# Mutations in a minibinder against an L7Ae family protein

The site on this ribosomal protein L7Ae family member from Petrotogaceae posed a mixed chemical problem. It combined a strand with exposed backbone hydrogen-bonding groups and helices whose nonpolar side chains lay among charged ones. Covering such a surface displaces water from polar groups, which then need new partners.

Target sequence: MNSLTYEDKILSFLGLAAKSNSIVFGKANIKHYLSCPQLKRKLIILARDIGKRVKLETIQNCKNYNVPFIEINKTKSEISKAIGKVNISVIGITNESIIHGILDVVRENGGGL

Starting 76-residue minibinder: SSFLAEYPSEDELIKMAYNFQKNNPDGGALNVIAGLSKKGKKKLKKVYKALLKEMKEKGYPEKGIEDVEELLKLLD

The predicted pose of the binder on its target:
Amino acid sequence: MNSLTYEDKILSFLGLAAKSNSIVFGKANIKHYLSCPQLKRKLIILARDIGKRVKLETIQNCKNYNVPFIEINKTKSEISKAIGKVNISVIGITNESIIHGILDVVRENGGGL
Amino acid sequence: SSFLAEYPSEDELIKMAYNFQKNNPDGGALNVIAGLSKKGKKKLKKVYKALLKEMKEKGYPEKGIEDVEELLKLLD
Repeated sequence: MNSLTYEDKILSFLGLAAKSNSIVFGKANIKHYLSCPQLKRKLIILARDIGKRVKLETIQNCKNYNVPFIEINKTKSEISKAIGKVNISVIGITNESIIHGILDVVRENGGGL
Repeated sequence: SSFLAEYPSEDELIKMAYNFQKNNPDGGALNVIAGLSKKGKKKLKKVYKALLKEMKEKGYPEKGIEDVEELLKLLD
């Protein structure tokens, strides 16, 4: 129980993204982010306890704009704390290197244990 | 210099999708459908159908089964 979980590693990347001004949140800001043609890579992070209506709307928008997402097993409270905010359930990441790092964590930890 | 992560290949995305859902049956979803070609989406659909059958046979948590079912709907 002493190793970081994939969720803990992702939270660390979210903290880094927040410190480097590389996160997007808020309904209007997320929709603008999803449609932004200047961003080569996009990734949406969803909290486990996201409200059903917000989740369905976000998933549909991700499908419409062809954007991948990860629902991680962390609450809005845990995610919000990691980025120094409150009540955040949906995050977009604008930094390509951070997106690649998150996907690498998932790739290397997706085999279980 | 340090290892630099690159965006996963189509085969890696499909393997990641399978492993993520199989190894996180208490919840979580990885939607990488956006990164797949039409052929890759067809391959992932077959992978998820096989996984779903295995999960139901082995009595995986209902949430994990629902997550795979929801991902399958996105492939339509």

All structures and binding effects described here came from computation rather than measurement. Each mutant was made from, and compared with, the best design so far, called the incumbent.

## A5I

A5I was predicted to bind much worse than the starting design. Ala5, in the binder's first helix, had lain against target His100 and Asp104 and made a backbone hydrogen bond to His100. Isoleucine kept only the packing on His100, suggesting that its branched side chain was too bulky for this close approach.

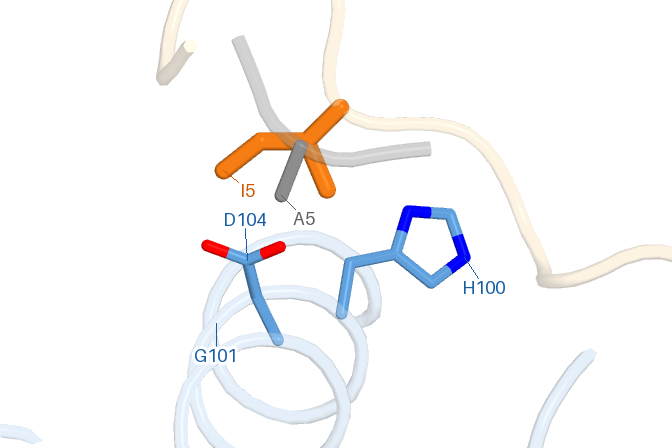
A5I is shown with target His100, Gly101 and Asp104; in close-ups the old side chain is gray, the new one orange and the target blue. Throughout, dashed lines are the polar contacts of just the one model drawn; a bond that most other predictions lack is treated as absent in the text.

## N31L

N31L was predicted to bind better and became the incumbent. Asn31, in the binder's strand, had packed against target Phe69 and paired with its backbone. Leucine instead met target Ile70 in a shifted pose, with binder Leu30 and Val32 now bonding to the backbones of target Glu71 and Phe69. The gain may have reflected this realignment as much as the added hydrophobic contact.

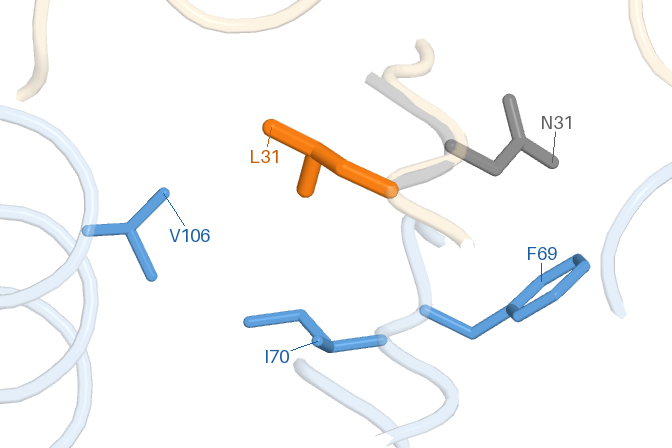
N31L is shown with target Phe69, Ile70 and Val106.

## P8Y

Predicted binding was much worse with P8Y. Pro8, in the loop after the binder's first helix, had rested on target Leu103. The mutant could not be placed reliably on the target, leaving no contacts to explain the loss.

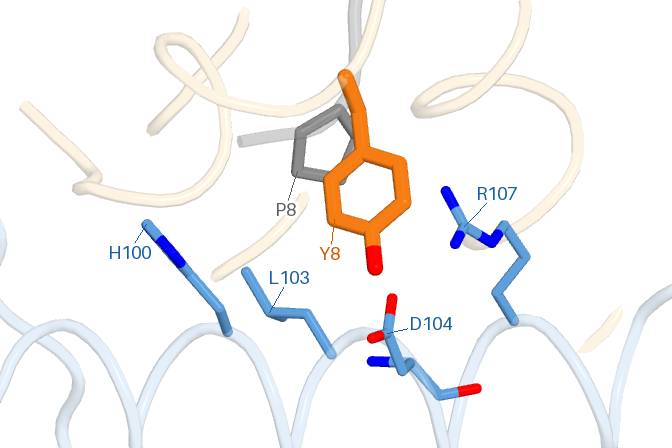
P8Y is laid onto the earlier design's pose, beside target His100, Leu103, Asp104 and Arg107.

## N23L+A34P

N23L+A34P was predicted to bind far worse. In the binder's second helix, Asn23 had hydrogen-bonded to the backbone of target Asn109, whereas leucine could only pack against Asn109 and Gly110. Proline kept the contacts of binder loop residue Ala34 with target Asn66, Val67 and Pro68. Binder Pro8 and Met16 also left target Leu103. Either the missing bond or a stiffer loop could have been responsible.

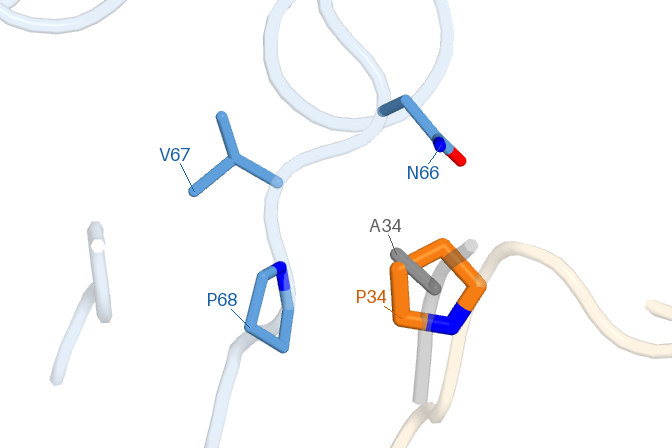
A34P is shown with target Asn66, Val67 and Pro68.

## A5G

A5G left predicted binding about the same, and the incumbent stayed. Glycine gave up Ala5's backbone hydrogen bond to target His100 and only grazed that residue. The bond therefore seemed dispensable, and the earlier isoleucine result looked more like a problem of size.

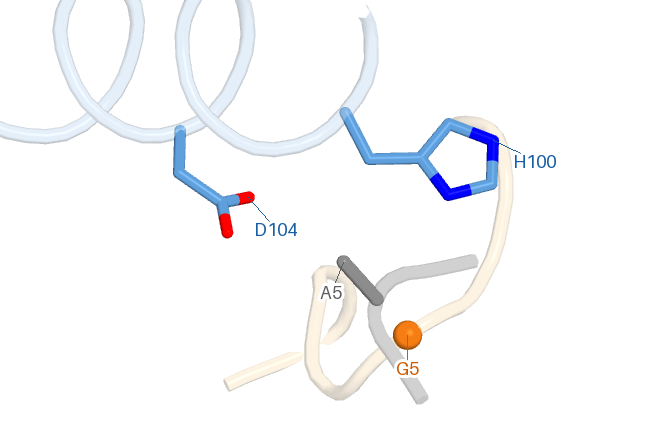
A5G is shown with target His100 and Asp104.

## Y7W+G35H

The Y7W+G35H mutant was predicted to bind much worse. Tryptophan retained the contacts of first-helix Tyr7 with target Arg41, His100 and Leu103 and added Ile99, but binder Pro8 lost Leu103. In the loop after the binder's strand, histidine replaced Gly35's backbone hydrogen bond to target Asn66 with packing. Either larger side chain might have disturbed the fit.

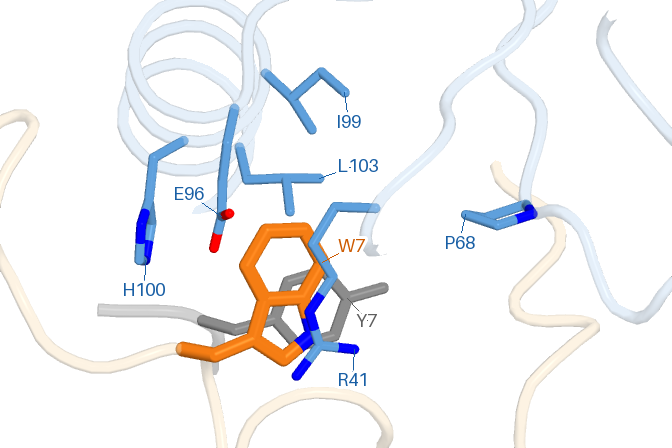
Y7W is shown with target Arg41, Pro68, Glu96, Ile99, His100 and Leu103.

## L31V+A34G

For L31V+A34G, the prediction was much worse binding. Binder Leu31 had contacted target Ile70, and Ala34 had covered the target loop from Asn66 to Pro68. Both mutations removed nonpolar surface, but no dependable complex emerged, and their effects could not be separated.

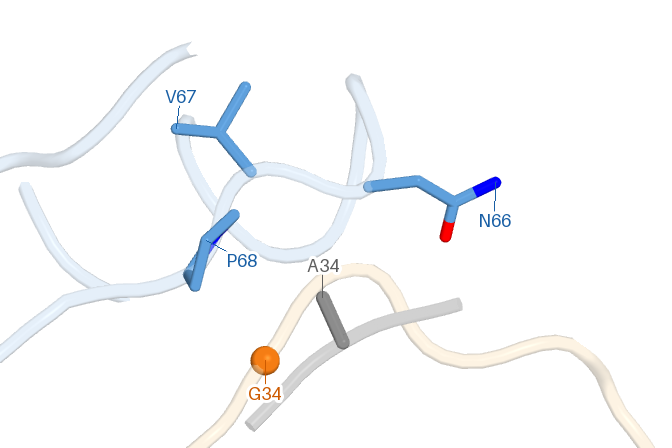
A34G is shown with target Asn66, Val67 and Pro68.

## A29K

A29K was predicted to bind far worse. Ala29, in the binder's strand, had made only glancing contact with target Tyr6 and Glu71. Lysine gained a salt bridge and backbone pairing with Glu71 but came close to the like-charged target Lys55. Binder Leu30 lost its own pairing with Glu71, and Phe20 left target Ile70. The new salt bridge apparently did not make up for these changes.

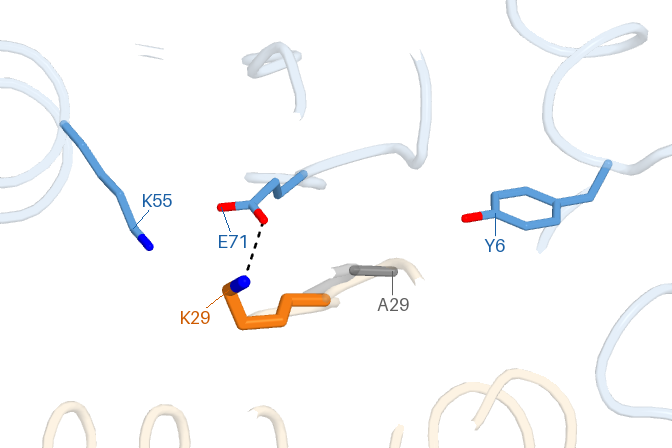
A29K is shown with target Tyr6, Lys55 and Glu71.

## G28A+A29K

G28A+A29K was likewise predicted to bind much worse. Gly28, in the loop before the binder's strand, had scarcely touched the target. Alanine packed against target Tyr6 and Ile72 and made backbone hydrogen bonds to Tyr6 and Glu7. Lys29 again paired with target Glu71, now without the salt bridge or the close approach to Lys55, so repulsion alone seemed an incomplete explanation. Because A29K was already costly, little could be concluded about G28A.

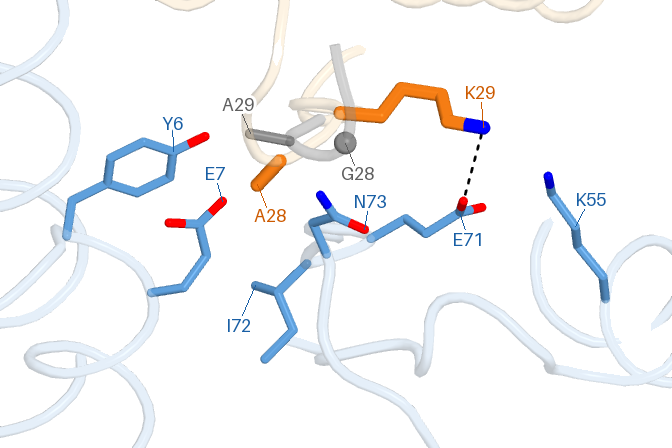
G28A+A29K is shown with the old binder laid onto the new pose, beside target Tyr6, Glu7, Lys55, Glu71, Ile72 and Asn73.

## N19D

N19D was predicted to bind about as well as the incumbent, which was retained. Asn19, in the binder's second helix, had packed against target Gly110 and hydrogen-bonded to its backbone. Aspartate, which lacks the amide donor, kept only the packing. Binder Asn23 switched its bond from target Asn109 to Gly110, possibly compensating.

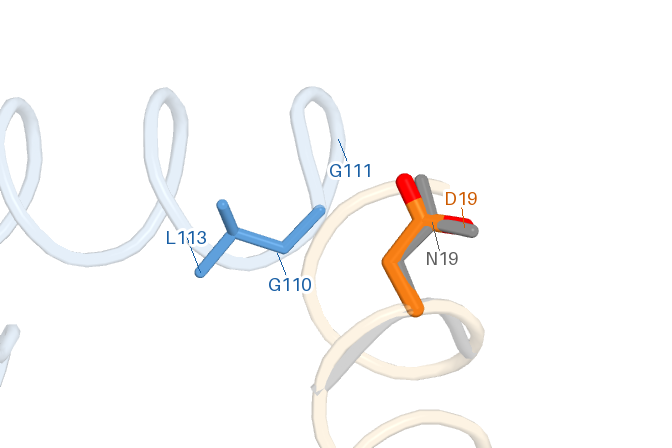
N19D is shown with target Gly110, Gly111 and Leu113.

## M16Q

With M16Q, the binder was predicted to bind far worse. Met16, in its second helix, had covered target Leu103, Val106 and Arg107. Glutamine is similar in length but polar, and probably suited this largely nonpolar patch poorly, although the mutant's placement was too uncertain to confirm this.

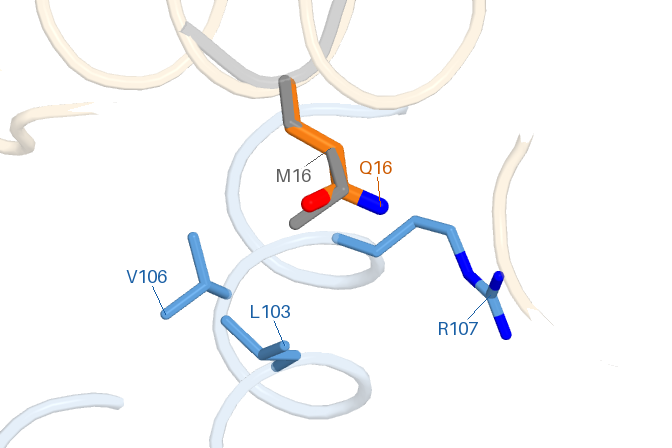
M16Q is laid onto the earlier design's pose, beside target Leu103, Val106 and Arg107.

## E6A+P8Y

E6A+P8Y was predicted to bind better and replaced the incumbent, carrying N31L forward. First-helix Glu6 had only brushed target His100, and alanine made no lasting contact. Tyr8 kept proline's contact with target Leu103, added packing on Arg107 and hydrogen-bonded to both the side chain and backbone of Asp104. The pose shifted, bringing binder Phe3 onto target Arg41, Lys42 and Ile99.

Tyrosine's ring and hydroxyl plausibly suited this mixed surface. However, P8Y without E6A had been strongly disfavored, so any benefit depended on the accompanying mutation. The contacts did not reveal why, and E6A was never tested alone.

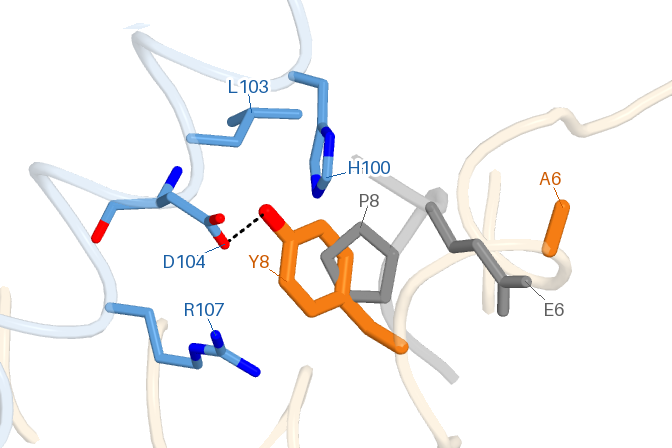
E6A+P8Y is shown with target His100, Leu103, Asp104 and Arg107.

## D67K

The charge reversal D67K was predicted to bind worse. Asp67, in the binder's fourth helix, had formed a salt bridge with target Lys55 while lying near the like-charged Glu71. Lysine inverted both relationships, and binder Asp26 and Lys63 lost their contacts with target Arg48. An acid may have fitted better because binder Lys63 already offered a positive charge nearby.

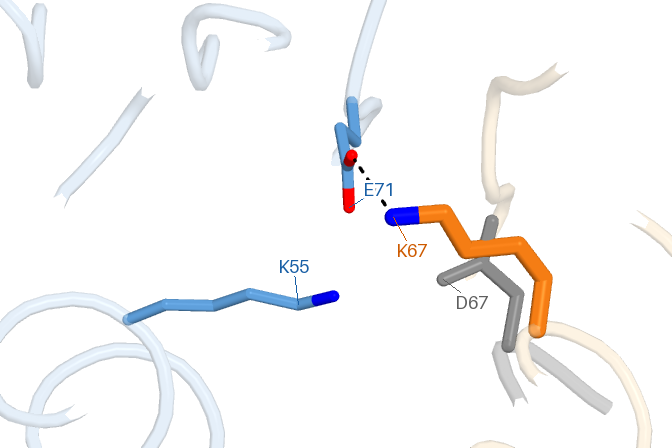
D67K is shown with target Lys55 and Glu71.

## L74D

Much worse binding was predicted for L74D. Leu74, in the binder's fourth helix, had packed against target Ile59, Lys63 and Phe69. Aspartate exchanged all of this for a salt bridge with target Lys63, probably a poor return for uncovering a hydrophobic patch.

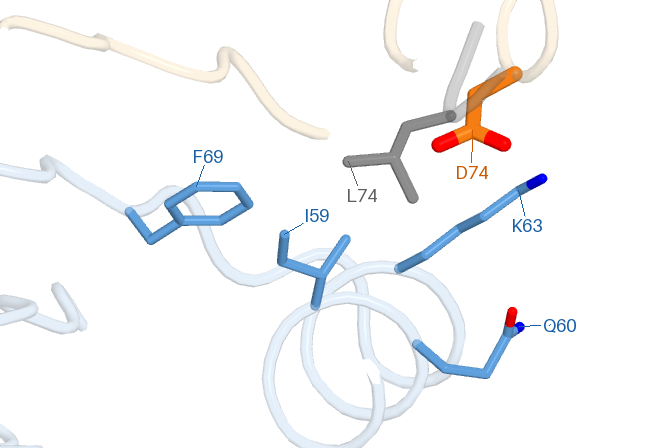
L74D is shown with target Ile59, Gln60, Lys63 and Phe69.

## A29N+L31W

A29N+L31W was predicted to bind worse. In the incumbent's pose, binder Ala29 paired with the backbone of target Glu71, while Leu31 paired with and packed against Phe69. The new residues preserved these contacts, and Asn29 added a hydrogen bond to Glu71. Binder Asp26 lost its salt bridge with target Arg48, but the decline could not be assigned to either mutation.

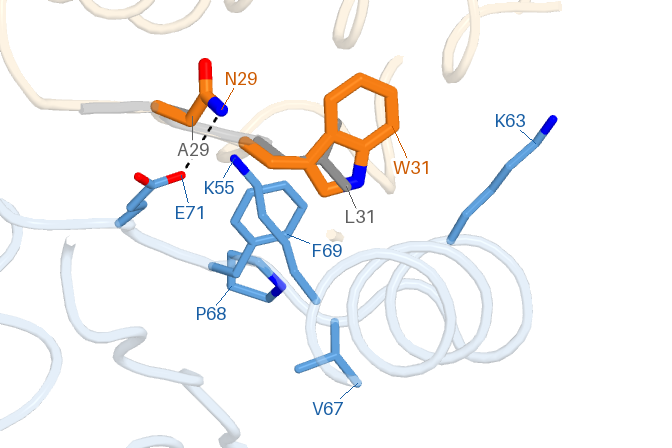
A29N+L31W is shown with target Lys55, Lys63, Val67, Pro68, Phe69 and Glu71.

## L31N

The reversion L31N was predicted to bind better and became the incumbent, retaining E6A+P8Y. Asparagine packed against target Phe69 and paired with its backbone just as leucine had, while binder Tyr7 left target Glu96 and Leu74 left Ile59. These contacts did not explain the gain. Since the opposite mutation had helped earlier, the preference at position 31 apparently depended on the pose and the rest of the sequence.

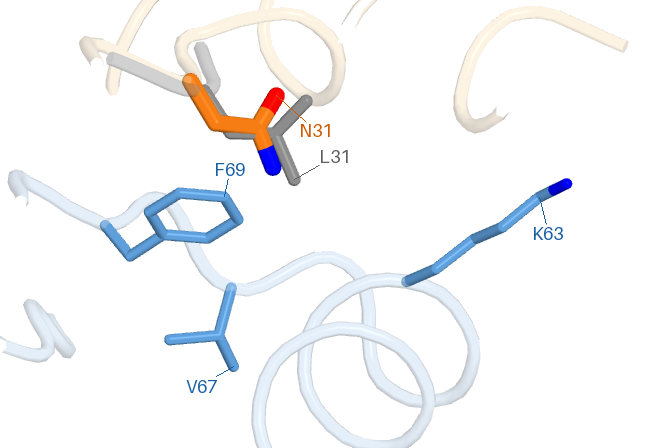
L31N is shown with target Lys63, Val67 and Phe69.

## G28K

G28K was predicted to bind much worse. Binder Gly28 had made only slight contact with target Glu71, whereas lysine formed a salt bridge with target Glu7 and packed against Ile72 and Asn73. Farther away, binder Phe3 lost target Lys42 and Pro68. The loop may have needed glycine's conformational freedom more than extra contacts.

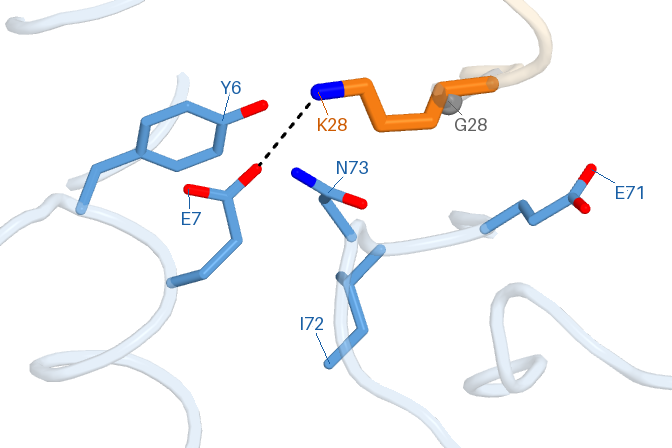
G28K is shown with target Tyr6, Glu7, Glu71, Ile72 and Asn73.

## A29V

Predicted binding was essentially unchanged by A29V, and the mutation was not kept. Valine preserved Ala29's backbone pairing with target Glu71 and added packing on Phe69 and Glu71. Binder Asp67 and Glu70 lost their salt bridges with target Lys55, perhaps offsetting that gain.

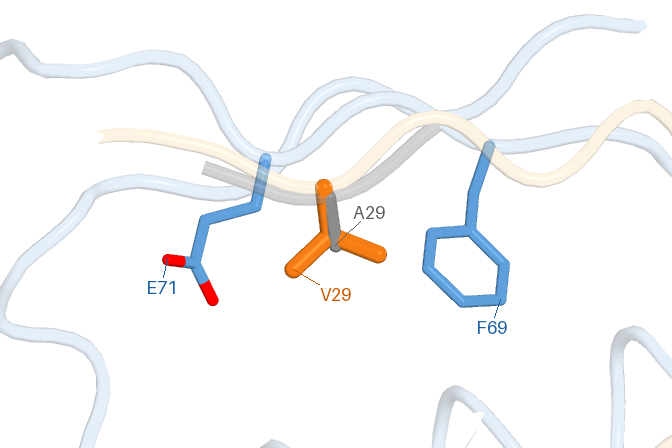
A29V is shown with target Phe69 and Glu71.

## The best design

The best design was the L31N revertant, which differed from the start only by E6A+P8Y. It was predicted to bind far better than the starting design, with a confidently modelled interface.

Final sequence: SSFLAAYYSEDELIKMAYNFQKNNPDGGALNVIAGLSKKGKKKLKKVYKALLKEMKEKGYPEKGIEDVEELLKLLD

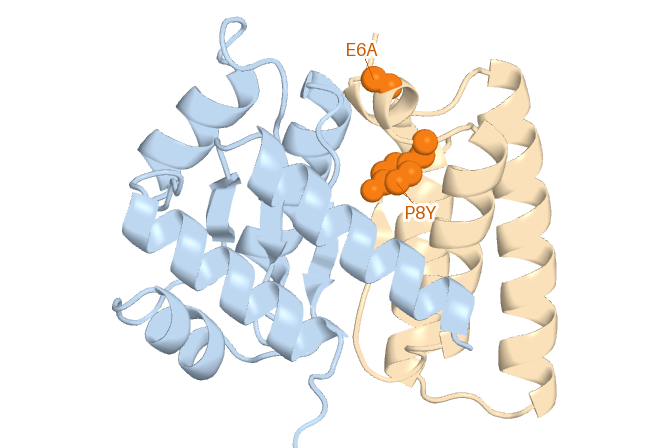
The whole final complex is shown with the target pale blue, the binder pale orange and the side chains that differ from the start as orange spheres.

## What the target wants from a binder

The predictions favored a binder strand paired with target Phe69 and Glu71, flanked by hydrophobic contacts. Binder position 29 accepted alanine or valine, and position 31 preferred asparagine in the final context, although leucine had been favored in the starting one. The clearest nonpolar preferences were Met16, beside the target helix bearing Leu103 and Arg107, and Leu74, against target Phe69 and Lys63. Binder Phe3, Phe20 and Leu30 supplied further packing but were never varied.

Along target His100 to Arg107, the predictions favored a small residue at binder position 5 and tyrosine at position 8, the latter only together with Ala6. Binder Tyr7 packed on target His100 and Leu103, and Glu12 formed a salt bridge with Arg107. Near target Lys55, aspartate was preferred to lysine at binder position 67, while position 19 tolerated either asparagine or aspartate.

The predictions argued against branched bulk at binder position 5, polar replacements for Met16 or Leu74, and lysine in place of Gly28 or Ala29. New salt bridges repeatedly accompanied worse predicted binding, suggesting that preserving the existing fit mattered more than adding charge pairs.